Designing a minibinder against desiccation-related protein At2g46140

The chemical problem at this site on the plant desiccation-related protein At2g46140 is to cover a mixed surface. Its strands and helices present aromatic and aliphatic side chains alongside charged ones, and a binder must repay the cost of displacing water from any polar group it buries. All structures here are computer models, and all binding outcomes are predictions drawn from them, not measurements.

Target sequence: MASADEKVVEEKASVISSLLDKAKGFFAEKLANIPTPEATVDDVDFKGVTRDGVDYHAKVSVKNPYSQSIPICQISYILKSATRTIASGTIPDPGSLVGSGTTVLDVPVKVAYSIAVSLMKDMCTDWDIDYQLDIGLTFDIPVVGDITIPVSTQGEIKLPSLRDFF

Starting binder, a helical protein of 82 residues: GKLSKKARRALIIAGFLLAAVIEAMGVDDFEKYEADESLSAQEKMERFLEDAIRKLKRKGKEGPILRAAEYAYRLLKFARNQ

Each step makes substitutions in the parent sequence, the best binder design so far.

1. The substitutions are I12→V, E23→A and G63→E. In binder helix 1, I12 rests against target Y56 and I157, and E23 against target V117; loop residue G63 has no regular partner. With these changes, the complex is predicted to form more readily, and all three are kept. V12 meets target D45 and Y56, retaining a backbone hydrogen bond to the latter, while A23 meets target Y113 and V117. Removing a charge beside nonpolar residues may help, but the individual contributions are unknown.

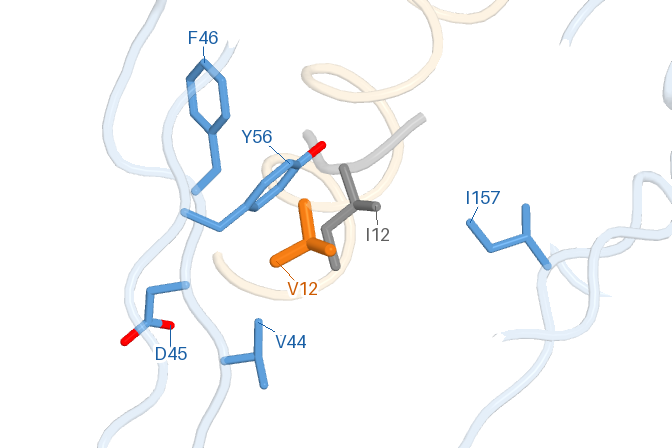
I12→V near target D45, Y56 and I157, with the old side chain gray, the new one orange and target residues blue. Only one of the repeated predictions is pictured each time, with dashes for its possible hydrogen bonds; only those that persist from model to model count as bonds in the text.

2. This step combines R8→A, I13→V and F78→L. Binder R8 forms salt bridges with target D43 and D45, I13 touches target I157 and L162, and F78, in helix 4, touches target F165. The predicted consequence is greatly weakened binding, so the parent stands. The variant cannot be placed reliably on the target. Shrinking three interface side chains together probably removes too much contact.

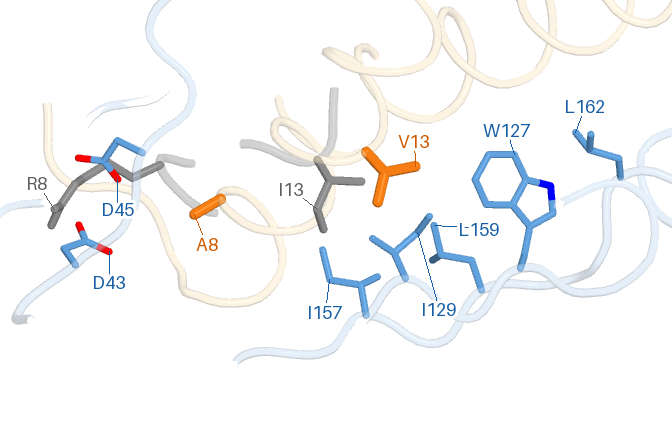
I13→V and R8→A, with target D43, D45, I157 and L162.

3. Next come G15→M, A23→V and R67→Y. Binder G15 grazes target F46, V54 and Y56, A23 meets target Y113 and V117, and R67 lies against target W127. Carrying these substitutions, the binder is expected to bind far worse than the parent, and they are dropped. No dependable arrangement emerges; crowding at position 15 or 23 is one possible cause.

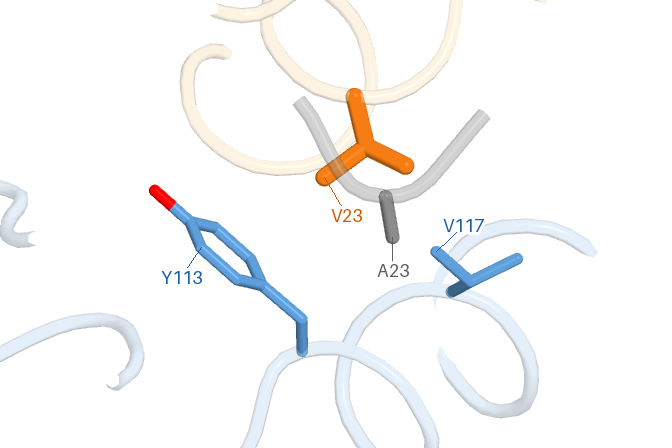
A23→V beside target Y113 and V117.

4. F16→L replaces a helix 1 ring that touches target L119 and I129. In the model this helps binding greatly, and the variant becomes the parent. L16 keeps the backbone hydrogen bond to target Y56 and contacts target I86. Binder R9 gains target Y131 and G155, although R8 loses its salt bridges. The smaller side chain plausibly lets the helix settle better against the target's strands.

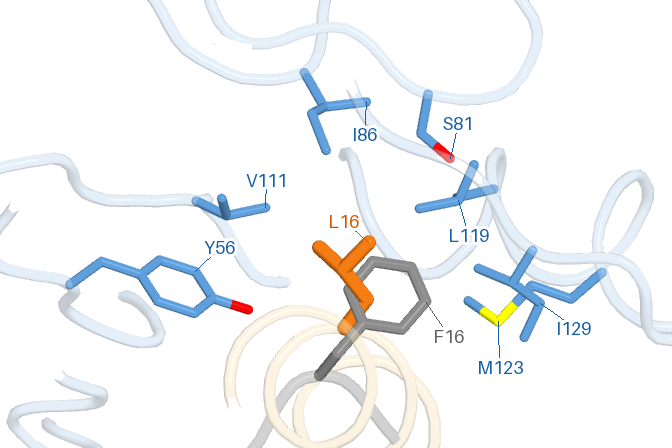
F16→L among target Y56, I86, L119 and I129.

5. L16→V shortens the side chain that touches target I86. The variant is predicted to be a far worse binder than the parent, so leucine stays. V16 meets target A116 and L119; binder R8 regains its salt bridges, while R9 loses target Y131 and G155. Valine's shorter, beta-branched shape may seat the helix poorly, suggesting that leucine offers a useful intermediate size.

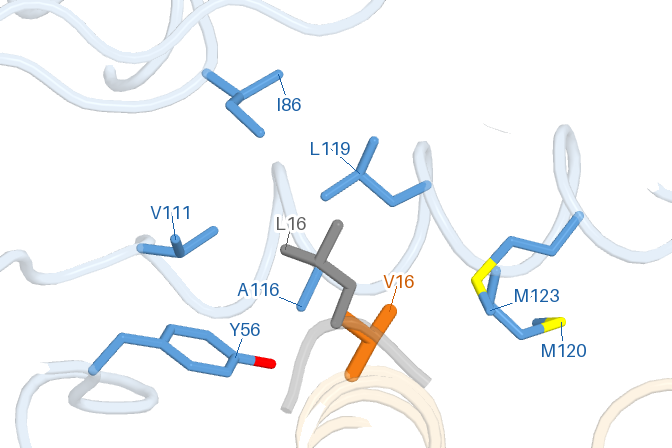
L16→V with target I86, A116 and L119.

6. This step makes K6→Q, R9→M and Y71→F. Binder K6 brushes target D164, R9 lies along target Y131 and G155 through I157, and Y71 touches target W127, L159 and F166. The complex is predicted to form about as readily, and the parent is retained. Q6 has no steady partner, M9 keeps arginine's contacts, and F71 loses only target F166. Apparently neither the two charges nor the hydroxyl is essential here.

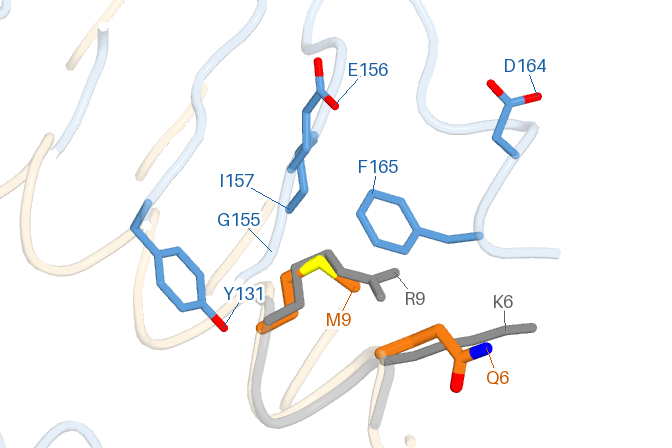
R9→M and K6→Q near target Y131, G155, I157 and D164.

7. V12→Q puts an amide where valine touches target V44, Y56 and Y131. The computed consequence is much weaker binding, and valine remains. Q12 hydrogen-bonds to the backbone of target V44, but neighboring binder I13 loses target Y131 and E156. The new bond probably fails to repay the cost of burying a longer, polar side chain.

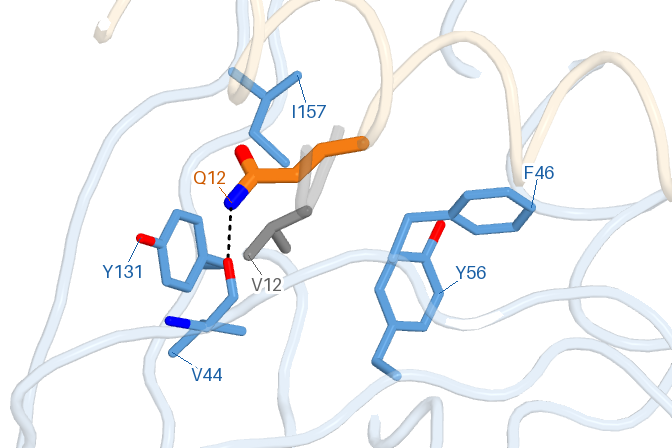
V12→Q among target V44, Y56 and Y131.

8. G15→T adds a side chain where helix 1 only skims target F46, V54 and Y56. Carrying it, the binder is predicted to bind better, and this becomes the parent sequence. T15 presses against target F46 and Y56 and hydrogen-bonds to Y56. Binder V12 gives up its backbone bond to that tyrosine, L16 loses target I86, and R8's salt bridges return. Threonine likely fills a small gap while satisfying its own hydroxyl.

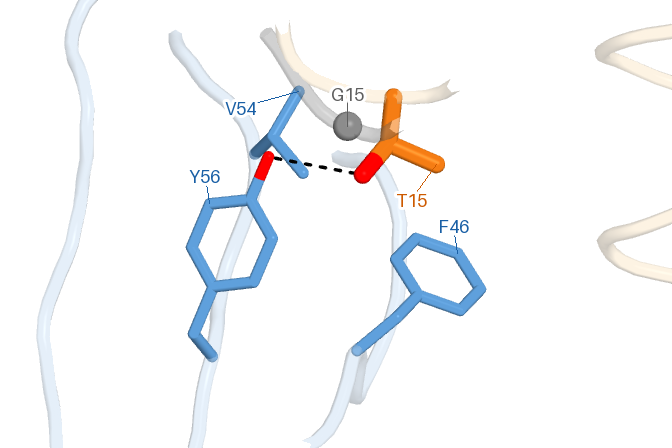
G15→T facing target F46, V54 and Y56.

9. A19→D introduces a carboxylate where a binder methyl group meets target Y113. In the model this hurts binding severely, and alanine stays. No trustworthy bound geometry is found. A reasonable inference is that aspartate loses its surrounding water beside the ring without gaining a compensating charge.

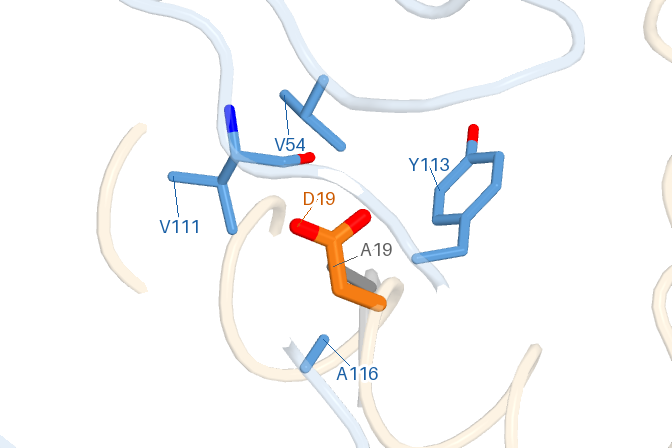
A19→D, overlaid on the earlier design's pose, with target V54, V111, Y113 and A116.

10. The substitutions are K6→F, I22→T and E31→I. Binder K6 hydrogen-bonds to the backbone of target D164 and touches F165 beside it; I22 meets target Y113; E31, in helix 2, pairs with target R51. The variant is expected to be a worse binder and is set aside. F6 moves to target I157 and L162, while T22 and I31 keep their partners. Losing the hydrogen bond and salt bridge may matter, as may the reduced nonpolar surface at 22.

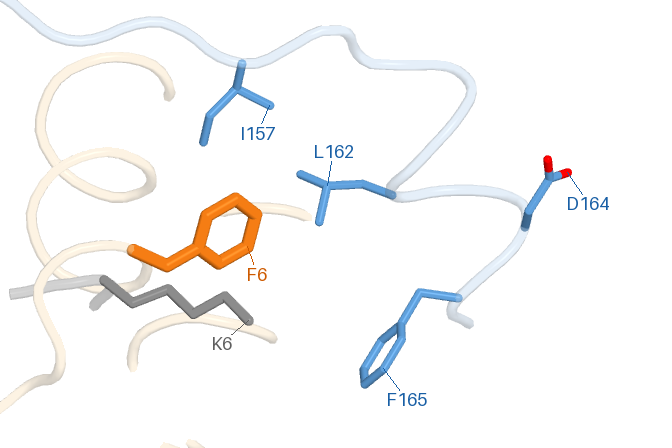
K6→F with target I157, L162, D164 and F165.

11. E34→V alters a helix 2 residue lying against target loop residues T50 and R51. With valine there, the complex is predicted to form about as readily, and the parent is unchanged. V34 touches the same residues, which suggests that the glutamate's charge contributes little despite the nearby arginine.

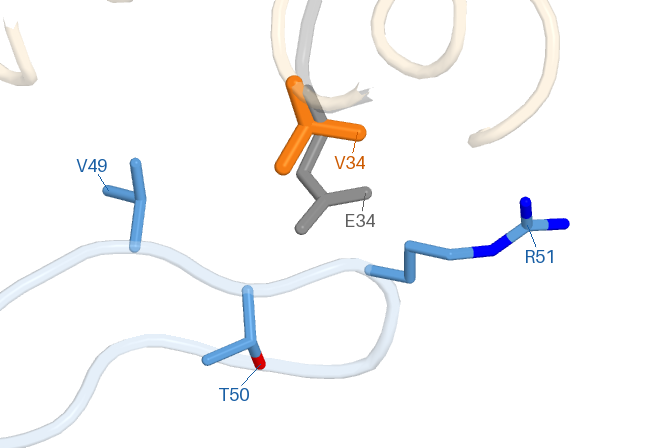
E34→V beside target V49, T50 and R51.

12. R9→Y places a ring where the binder's arginine touches target G155. The predicted consequence is weaker binding, so arginine remains. Y9 adds target Y131 and I157, but binder I13 loses target Y131 and R8 loses its bridge to target D45. The rigid ring may displace its neighbors in a way that flexible arginine or methionine avoids.

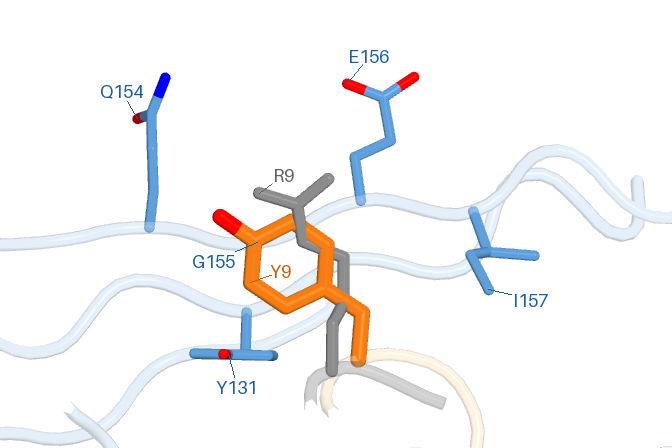
R9→Y near target Y131, G155 and I157.

13. This step combines R9→M, L17→F and A23→P in helix 1. Binder R9 touches target G155, L17 touches target M123, I129 and L159, and A23 touches target A116 and V117. Carrying all three, the binder is computed to bind far worse, and none is kept. M9 has no lasting contact, F17 trades target I129 for M120, and P23 shifts to target Y113. Proline may distort the helix, although its effect is not isolated.

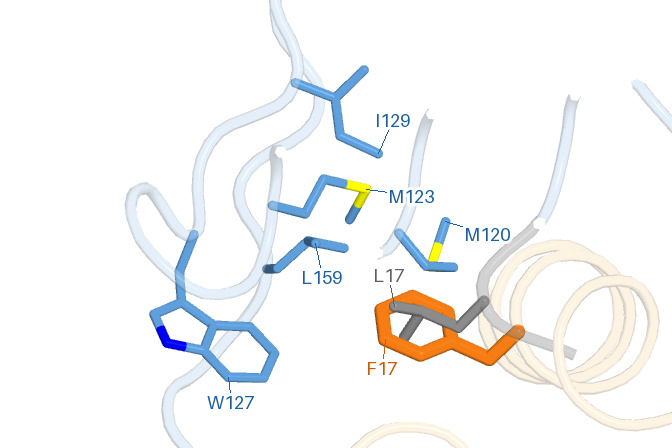
L17→F among target M120, M123, I129 and L159.

14. Next are T15→D, L16→F and F30→Y. Binder T15 contacts target F46 and Y56, L16 also contacts Y56, and F30, in helix 2, meets target V49 and Y113. In the model the combination hurts binding greatly, so the parent stands. With no reliable placement, the new contacts are unknown. A charge against aromatic rings is a plausible liability, and phenylalanine at 16 reverses step 4.

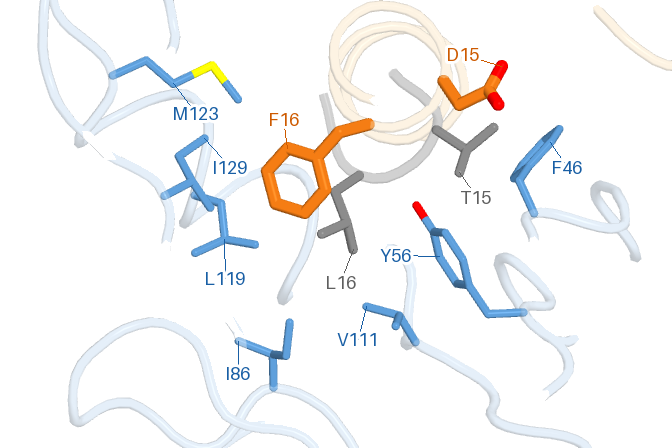
L16→F and T15→D with target F46, Y56, I86 and L119.

15. V21→Y enlarges a helix 1 residue that only just reaches target M120. The variant is predicted to be a far worse binder, and valine is retained. No convincing complex emerges, so contacts cannot explain the result. Tyrosine might crowd either the target or the binder's own helices.

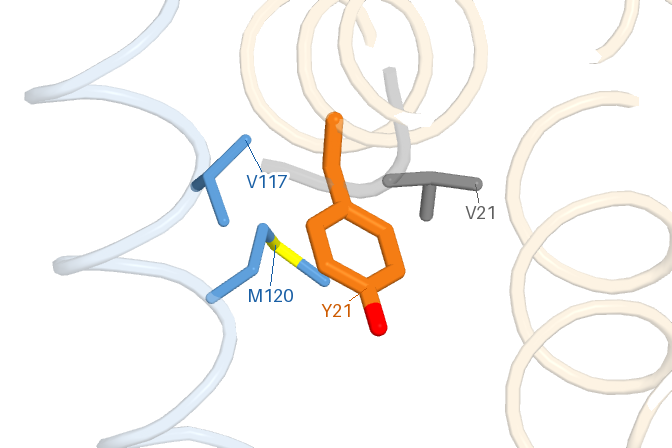
V21→Y near target V117 and M120.

The best design overall comes from step 8 and carries I12→V, G15→T, F16→L, E23→A and G63→E. It is predicted to bind far better than the starting binder, with a confidently modeled interface.

Final sequence: GKLSKKARRALVIATLLLAAVIAAMGVDDFEKYEADESLSAQEKMERFLEDAIRKLKRKGKEEPILRAAEYAYRLLKFARNQ

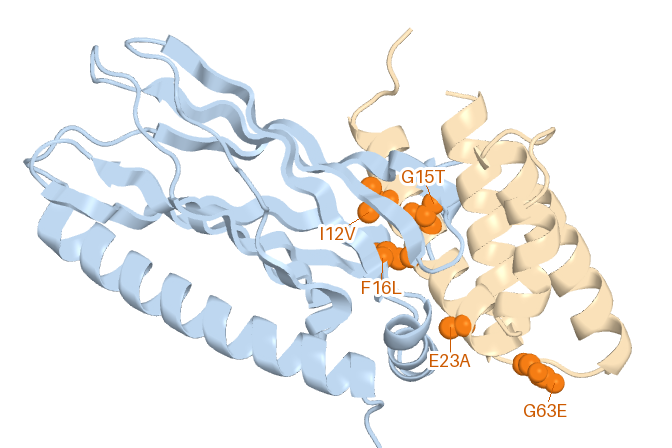
The final complex, with the target pale blue, the binder pale orange and side chains that differ from the start as orange spheres.

The predictions favor a binder whose first helix fits compact side chains around target F46 and Y56. The clearest preferences are leucine at binder position 16 and threonine at 15, with a small nonpolar residue at 12. Further along, they favor alanine at 19 against target Y113, valine over tyrosine at 21 and, less certainly, alanine at 23. Position 9 appears to suit a flexible chain.

Around this center, the favored model has aliphatic binder residues 13 and 17 against target I129, F30 against target V49 and Y113, and aromatic residues 71 and 78 against target W127 and F165, respectively. Binder R8 and E31 complement target D43, D45 and R51, although salt bridges alone do not track the outcomes. The predictions discourage glutamine at 12, aspartate at 19 and added rings along helix 1; grouped substitutions also cast doubt on a long or charged residue at 15 and proline at 23.